# Designing a minibinder for pterin-4-alpha-carbinolamine dehydratase

The binder covers an exposed strand edge, a neighboring helix and an aromatic patch on pterin-4-alpha-carbinolamine dehydratase from unclassified Chloroflexota. It has 63 residues, forming two strands, two helices and their loops.

Target sequence, possibly a single domain: MQAISALPRVDEPQVAVDVRRDGVTVSLITITKDYFGMSTRDVELARQISAAARKLQFAADPSKVQSLLVIPGATDTAQVMPFWQAVLGYERRPDTPNEDLMDPRGRGAGFWFEPMKEPRKDGLGAIHICVWVPREEAEARIKAALAAGGRMVRDQFAPSWWTLADPAGNEADIATISGRS

Starting binder: DITIFPQGPPEYAEDPSHLKIVLNFDFSDENTDEQMRELLKVIMPDLTDEQIDAIVAAINALR

The two are predicted to dock like this:
Amino acid sequence: MQAISALPRVDEPQVAVDVRRDGVTVSLITITKDYFGMSTRDVELARQISAAARKLQFAADPSKVQSLLVIPGATDTAQVMPFWQAVLGYERRPDTPNEDLMDPRGRGAGFWFEPMKEPRKDGLGAIHICVWVPREEAEARIKAALAAGGRMVRDQFAPSWWTLADPAGNEADIATISGRS
Amino acid sequence: DITIFPQGPPEYAEDPSHLKIVLNFDFSDENTDEQMRELLKVIMPDLTDEQIDAIVAAINALR
Repeated sequence: MQAISALPRVDEPQVAVDVRRDGVTVSLITITKDYFGMSTRDVELARQISAAARKLQFAADPSKVQSLLVIPGATDTAQVMPFWQAVLGYERRPDTPNEDLMDPRGRGAGFWFEPMKEPRKDGLGAIHICVWVPREEAEARIKAALAAGGRMVRDQFAPSWWTLADPAGNEADIATISGRS
Repeated sequence: DITIFPQGPPEYAEDPSHLKIVLNFDFSDENTDEQMRELLKVIMPDLTDEQIDAIVAAINALR
């Protein structure tokens, strides 16, 4: 059983709003010195905004958003994190400072450092990218990637995620949230 | 319905510290200025009516 039942309560969510000519994107997240993630206040505000948008006849379009995560792998992640922090000008995530780097501007893809049990046999590093897409787009995205020269590496976690590789063996995940009920 | 967007690896997708909420709403030609003003006031309640009007005017200038 997963222990995800208790969301923290905080005084005020961080609300980021991006207004464009064709729509508005709202990002809700709670950031404190000890927490970085979703809170009950974020959920309450999201429900309020969604209900207002529905009553006002605005169409929700989750296909307009996606999220990227860059995942460097290393047998000793502590050894490689300082290099990436310096190159990117990122900061360590306060609640997971030994695992994650984040863009302090709130715009760049996050970096999560994956422990590997063994190095690659060719002696090279291992980085892959996770792309979070809407569930209904996943199969079309996978088909396009395969047609462009990719191959399926792992599909045992579908429809939660698939791992593909380019012809040189660089890996990417296509991931969805809807397969986790 | 709430759109939940992970910000961590897929293995941690049910951990709240790897989640954020992202909402996206389209502005179409069928949405009136008043509908846009009302939505933006809900999203950004700290802005004044004049600031909201300026945002809607800017959107209209681009449409």

All structures and binding effects here are computed, not measured. Each round is compared with the baseline, the best design so far. Changed residues belong to the binder, and the partners they touch belong to the target.

## The two strands and their surroundings

Problem 1. Ile4 (against Met38) goes to Val, Glu14 (grazing Arg180) to Ala, Asn31 (on Gln57 and Phe58) to Asp, and Glu38 (on Leu56) to Gln. How well does this variant bind?

Solution. Probably about as well as before, so the baseline stands. Asp31 keeps Phe58 but loses the hydrogen bond to Gln57's backbone, and Val4 leaves Met38. Neither contact seems essential.

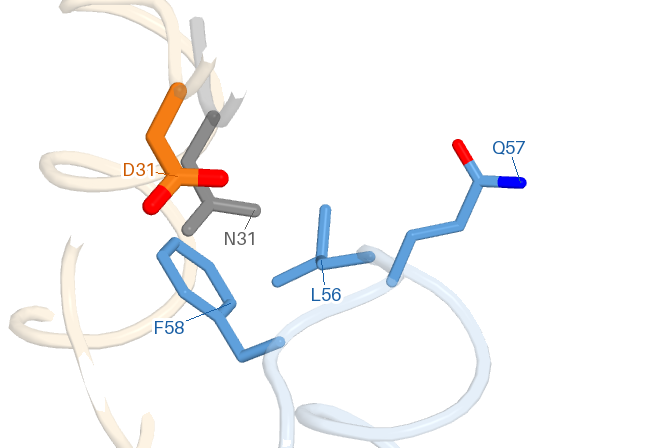
Asn31 to Asp beside Leu56, Gln57 and Phe58, with the old side chain gray, the new one orange and target residues blue. Only one of the repeated predictions is pictured each time, with dashes for its possible hydrogen bonds; the text follows the consensus of the predictions, so the two can differ.

Problem 2. Asp15, with no steady partner, goes to Glu, and Ile21 (on Leu28, Met38, Asp42, Val43 and Ala46) to Trp. Is affinity gained or lost?

Solution. Neither, by prediction. Trp21 keeps the backbone bond to Leu28 but packs against fewer residues. The binder shifts, perhaps to accommodate the ring.

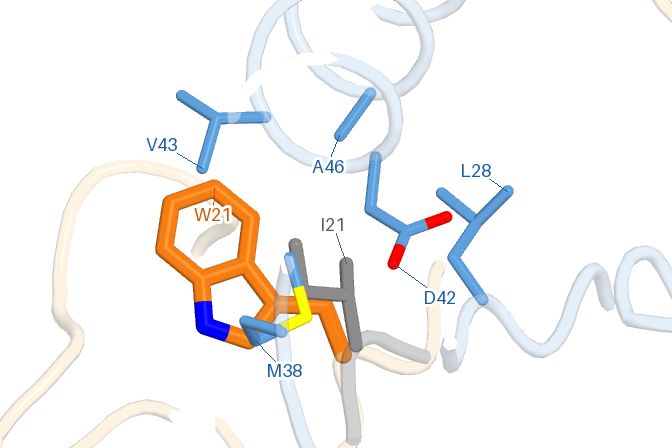
Ile21 to Trp among the target's Leu28, Met38, Val43 and Ala46.

Problem 3. Gln7 (on Phe36) goes to Asp, and Glu38 (on Leu56) to Ile. Would you keep or drop this variant?

Solution. Either way; predicted binding holds, and the baseline stays. Asp7 trades Phe36 for a backbone hydrogen bond to Arg93, while Ile38 still touches Leu56. Both positions appear tolerant.

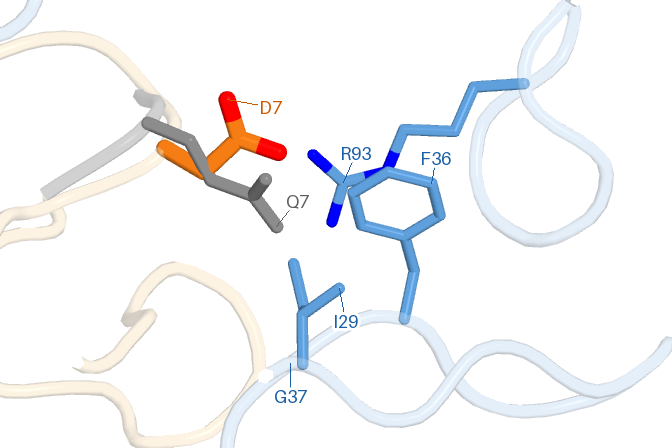
Gln7 to Asp near the target's Phe36 and Arg93.

Problem 4. In the first strand, Thr3 (grazing Pro62) goes to Val, and Phe5 (on Val65, Gln66, Ser67 and Trp132) to Leu. How well does the result bind?

Solution. Probably better, and it becomes the baseline. Val3 packs against Pro62 and Val65, while Leu5 meets Val65, Ser67 and Ile177. Replacing a hydroxyl with a methyl plausibly suits this nonpolar patch, though either change could be responsible.

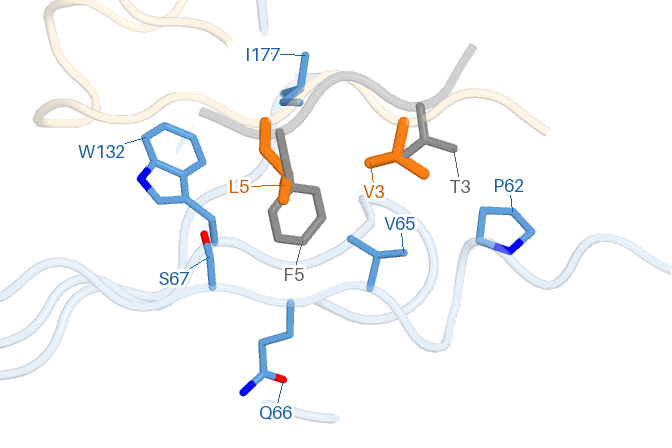
Thr3 to Val and Phe5 to Leu beside the target's Pro62, Val65, Ser67 and Ile177.

## The second strand and the proline loop

Problem 5. Asn24 (hydrogen-bonded to Thr25) goes to Ile, Phe27 (on Asp22, Gly23, Val24 and Phe58) to Ser, Asn31 (on Gln57 and Phe58) to Gln, and Met44 (on Val17) to Ile. Does affinity rise or fall?

Solution. It is predicted to fall. Ile24 cannot hydrogen-bond to Thr25, and Ser27 keeps only its backbone bond. Losing the ring's packing may matter most, as Gln31 and Ile44 retain their partners.

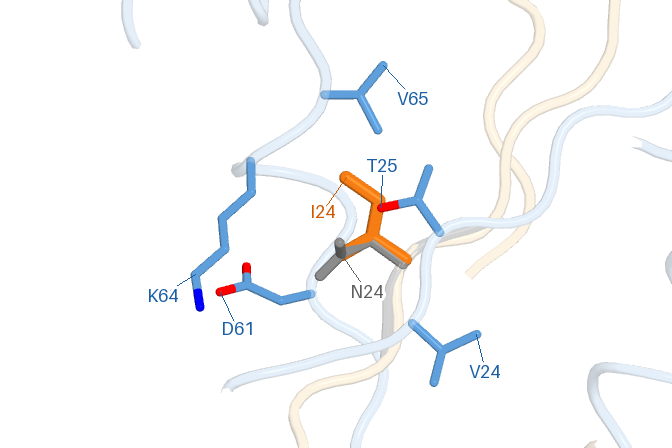
Asn24 to Ile near the target's Thr25, Asp61 and Lys64.

Problem 6. Leu23 (on Val26, Ala46 and Ile49) goes to Ile, and Asn24 (on Thr25 and Lys64) to His. Keep or drop?

Solution. Computed binding is about level, so neither change is adopted. Ile23 packs only against Ala46, while His24 keeps the Thr25 bond and adds one to Val24's backbone. Loss and gain may cancel.

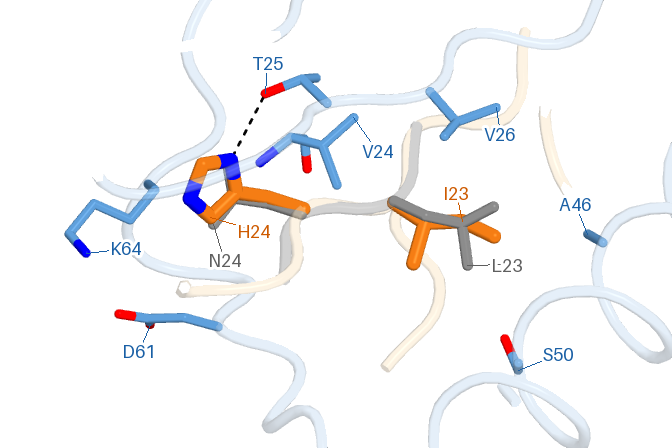
Leu23 to Ile and Asn24 to His beside the target's Val24, Thr25 and Ala46.

Problem 7. Gly8 (backbone-bonded to Trp132) goes to Lys, Phe25 (on Val24, Ile49, Ala53 and Ala60) to Leu, Asp26 (salt-bridged to Lys64) to Asn, and Leu62 (on Arg21) to Gln. How does binding compare?

Solution. It is probably much the same, and the baseline holds. Lys8 forms salt bridges with Glu99 and Asp100 but sits near the like-charged Arg93. Leu25 loses Ile49, and Asn26 hydrogen-bonds to Asp61 and Lys64. These trades may balance.

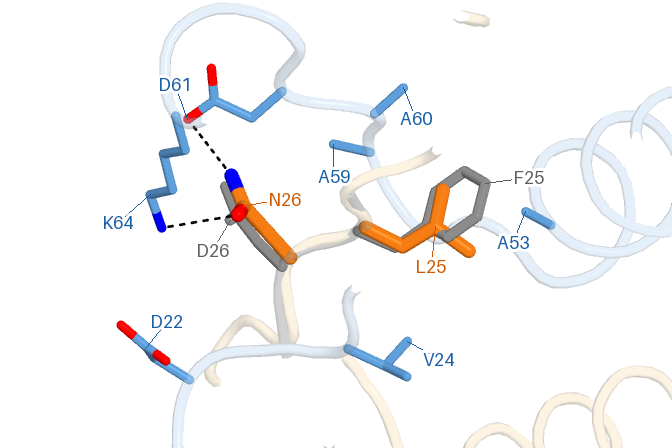
Phe25 to Leu and Asp26 to Asn near the target's Val24, Ala53, Asp61 and Lys64.

Problem 8. Pro9 (on Leu69 and Trp112) goes to Gln, Pro10 (on Cys130, Trp132, Trp161 and Ala175) to Lys, Leu23 (on Val26, Ala46 and Ile49) to Asn, and Gln35 (on Leu56, Gln57 and Phe58) to Ala. Is affinity gained or lost?

Solution. The prediction is a loss. Gln9 bonds to Glu99 and Lys10 to Asp173, but contact with Leu69 and Cys130 disappears, as does all packing at binder position 23. The polar gains apparently cannot repay the nonpolar losses.

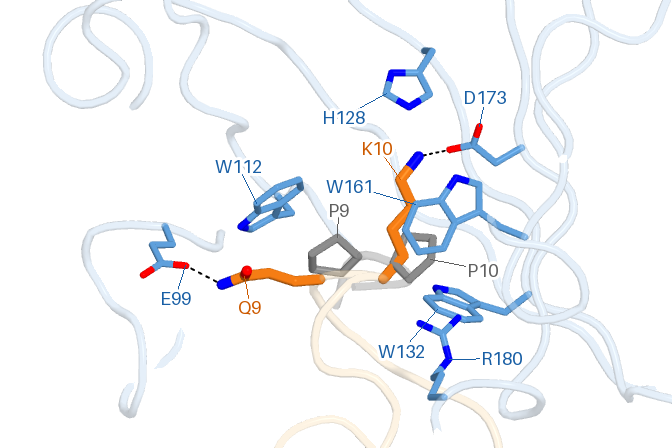
Pro9 to Gln and Pro10 to Lys among the target's Glu99, Trp112, Trp132 and Asp173.

Problem 9. Pro9 (on Leu69 and Trp112) goes to Leu, and Ile59 (on Val19 and Arg21) to Asp. Would you keep this pair?

Solution. Drop it; predicted binding suffers. Leu9, like Gln9, misses Leu69, suggesting that proline's shape matters. Asp59 leaves Val19 and only grazes Arg20 and Arg21, so its charge seems a poor substitute for packing.

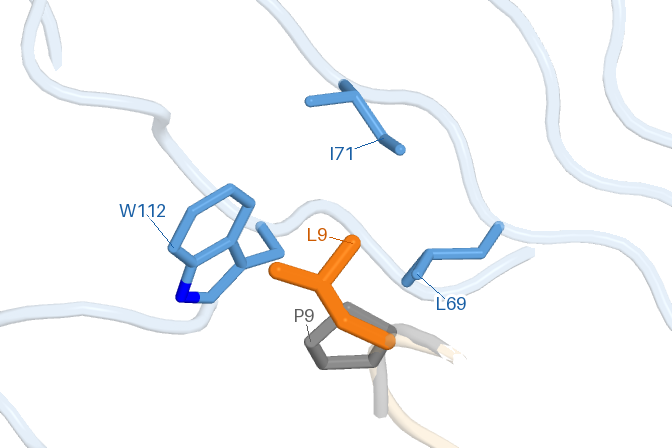
Pro9 to Leu near the target's Leu69, Ile71 and Trp112.

## The strand edge around the target's Thr25

Problem 10. Asn24 (on Thr25 and Lys64) and Phe27 (on Asp22, Gly23, Val24 and Phe58) both go to Tyr. How well does this bind?

Solution. Probably as well as the baseline, which stays. Tyr24 replaces the Thr25 hydrogen bond with broader packing. Tyr27 still covers Asp22 and Gly23, as serine does not, so a ring may suit that loop.

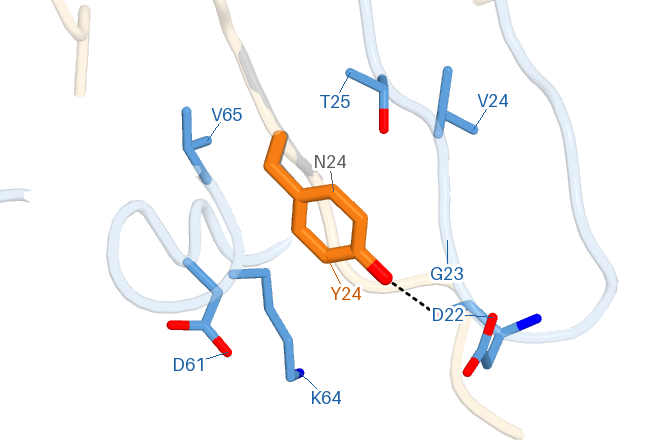
Asn24 to Tyr beside the target's Gly23, Thr25, Asp61 and Lys64.

Problem 11. Leu5 (on Val65, Ser67 and Ile177) goes to Arg, Phe25 (on Val24, Ile49, Ala53 and Ala60) to Met, Asp26 (salt-bridged to Lys64) to Ile, and Leu40 (grazing Val19) to Met. Which way does affinity move?

Solution. Down, by prediction. Both methionines find packing, but Arg5 leaves Val65 and Ile177, and Ile26 cannot bond to Lys64. A charge on a nonpolar patch and a hydrocarbon beside charges are both plausible costs.

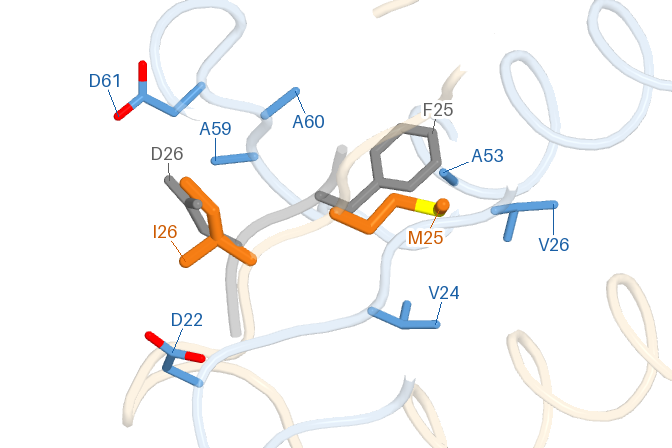
Phe25 to Met and Asp26 to Ile near the target's Val24, Ala53, Ala60 and Asp61.

Problem 12. Leu19 (on Met38) goes to Gln, Leu23 (on Val26, Ala46 and Ile49) to Ile, Asn24 (on Thr25 and Lys64) to His, and Asp26 (between Asp61 and Lys64) to Asn. Keep or drop?

Solution. Keep it; predicted binding improves, making this the baseline. Gln19 holds Met38, Ile23 touches Ala46, and His24 bonds to Thr25. Asn26 bonds to both charged neighbors, probably relieving repulsion from Asp61. The binder's first strand also gains backbone bonds to Gly179 and Ser181. All but Gln19 appear in earlier neutral rounds, yet the combination prevents crediting any one change.

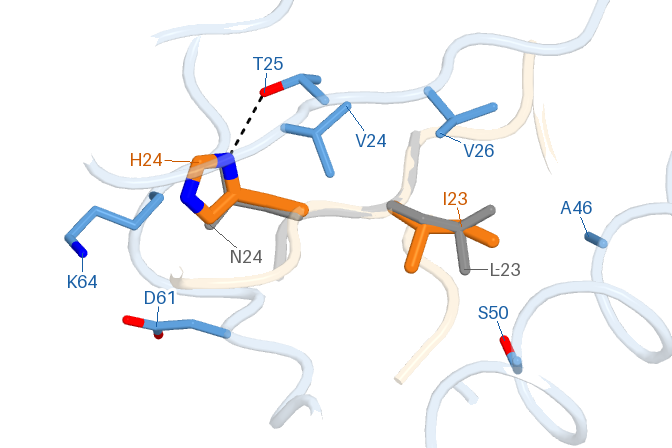
Leu23 to Ile and Asn24 to His near the target's Thr25, Val26, Ala46 and Lys64.

## The loops and the face around the target's Met38

Problem 13. Pro16 (on Leu7, backbone-bonded to Tyr35 and Met38) goes to Leu, and Met44 (on Val17) to Gln. How well does this bind?

Solution. Probably less well. Leu16 packs against Gln2, Ala3 and Met38 but loses both backbone bonds, while Gln44 only brushes Val15 and Val17. The bonds to Gly179 and Ser181 also go. Proline may hold its loop in position.

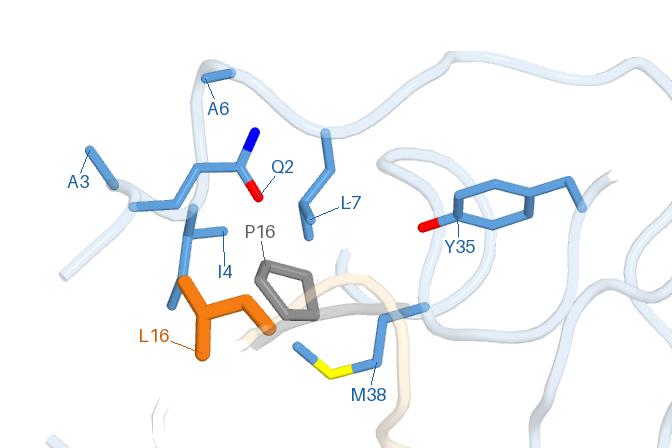
Pro16 to Leu among the target's Ala3, Leu7, Tyr35 and Met38.

Problem 14. Glu11 (on Trp161, near Glu114) goes to Thr, Ile21 (on Leu28, Met38, Asp42, Val43 and Ala46) to Arg, Gln35 (on Leu56 and Phe58) to Leu, and Ile59 (on Val19 and Arg21) to Glu. Is affinity gained or lost?

Solution. A large loss is predicted. Thr11 removes a like-charge pairing, but the new arginine packs only against Met38 and Val43, and Glu59 has no steady partner. Charging two nonpolar contact sites is the likely cost.

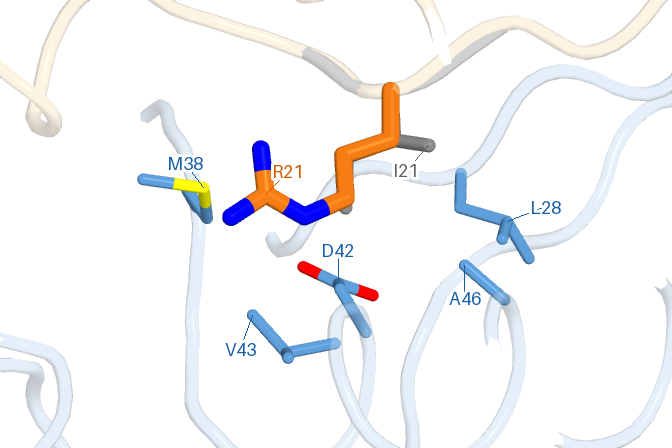
Ile21 to Arg among the target's Leu28, Met38, Val43 and Ala46.

Problem 15. Val3 (on Pro62 and Val65) goes to Thr, Ser17 (on Tyr35 and Arg93) to Lys, Gln19 (on Met38) to Asn, and Ile23 (on Ala46) to Trp. Would you keep them?

Solution. Drop them; predicted binding suffers badly. Trp23 touches more, including Leu28 and Ser50, but Thr3 loses Pro62, Lys17 loses Arg93, and Asn19 stops packing against Met38. The large ring may displace the binder's first strand, which loses its bonds to Gly179 and Ser181.

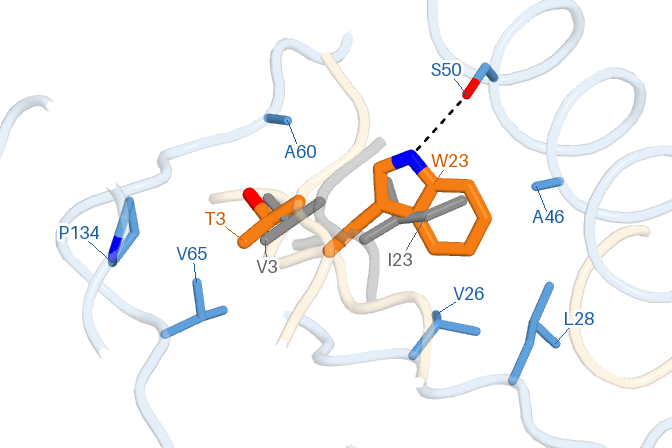
Ile23 to Trp and Val3 to Thr near the target's Val26, Ala46, Ser50 and Val65.

Problem 16. Glu14, with no steady partner, goes to Phe, and Arg63 (grazing Arg21) to Trp. How does binding compare?

Solution. It is probably weaker. Phe14 finds no partner, and Trp63 packs against Arg21. The bonds to Gly179 and Ser181 vanish, but the local contacts do not explain why.

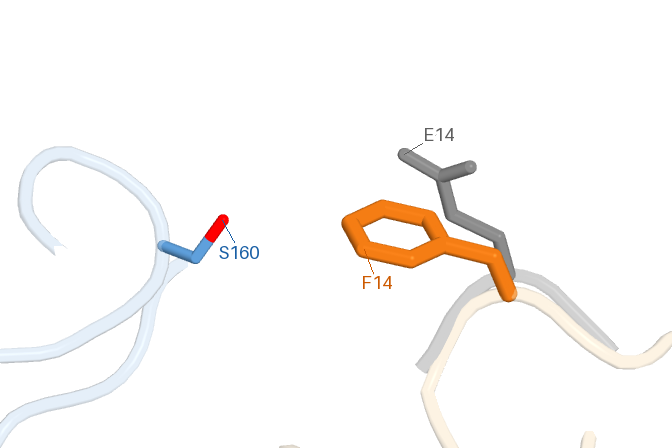
Glu14 to Phe near the target's Ser160.

Problem 17. Ser17 (on Tyr35 and Arg93) goes to Met, Ile21 (on Leu28, Met38, Asp42, Val43 and Ala46) to Trp, His24 (hydrogen-bonded to Thr25) to Trp, and Glu38 (on Leu56) to Leu. Does affinity rise or fall?

Solution. It is predicted to fall sharply. Met17 loses Arg93, Trp21 loses Asp42 and Val43, and Trp24 packs widely without the Thr25 bond. Trp21 and Tyr24 are each tolerated in earlier rounds, so the combined bulk or the loss of Ser17 may be responsible.

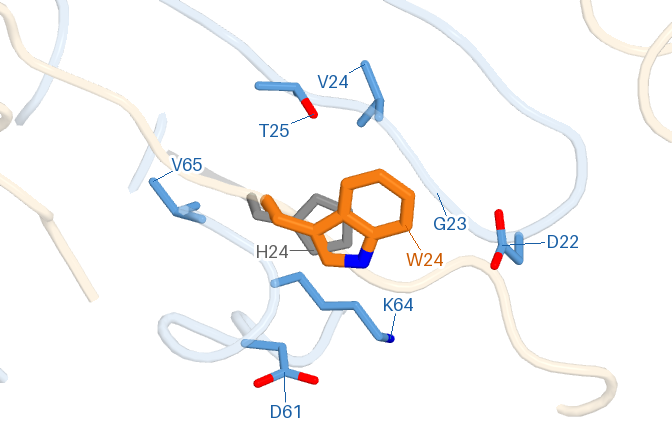
His24 to Trp beside the target's Asp22, Gly23, Thr25 and Lys64.

Problem 18. Pro16 (on Leu7, Tyr35 and Met38) goes to Phe, Gln19 (on Met38) to Leu, Ile23 (on Ala46) to Val, and Gln35 (on Leu56 and Phe58) to Ile. Keep or drop?

Solution. Drop it; computed binding weakens. Leu19 adds Ile177, but Val23 trades Ala46 for Val26, and Ile35 loses the hydrogen bond to Leu56. Phe16, like Leu16, gives up Leu7 and Tyr35, again suggesting a role for proline.

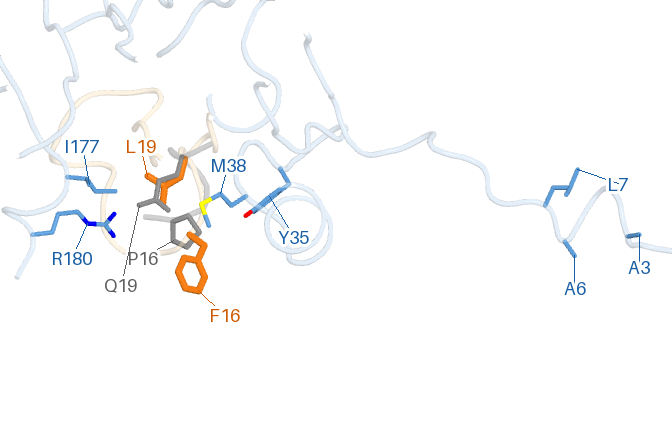
Pro16 to Phe and Gln19 to Leu near the target's Leu7, Tyr35, Met38 and Ile177.

## The whole interface

The best design comes from round 12 and carries Val3, Leu5, Gln19, Ile23, His24 and Asn26. It is predicted to bind far better than the start, with a confidently modelled interface.

Final binder: DIVILPQGPPEYAEDPSHQKIVIHFNFSDENTDEQMRELLKVIMPDLTDEQIDAIVAAINALR

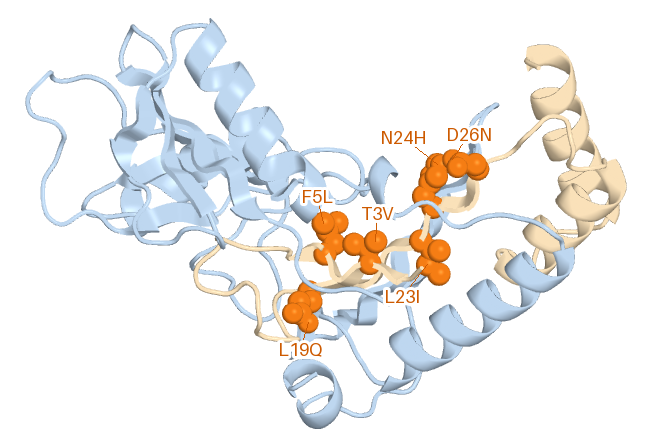
The final complex, with the target pale blue, the binder pale orange and side chains that differ from the start as orange spheres.

The predictions favor a second strand paired with the target's Val24, Val26 and Leu28, and a first strand bonded to its Gly179 and Ser181. They favor medium-sized nonpolar side chains at binder positions 3, 5, 21, 23 and 59, and rings at 25 and 27, though Leu25 is tolerated. Facing the target's Thr25, Asp61 and Lys64, they favor the hydrogen-bonding pair His24 and Asn26.

Most changes come in groups, so advice on single positions is inference. On that footing, the predictions favor keeping the binder's Pro9 and Pro10 on the aromatic patch, Pro16 and Ser17 beside the target's Tyr35, and Gln35 beside its Leu56. They disfavor charges at binder positions 5, 21 and 59, and large rings added merely to touch more of the target.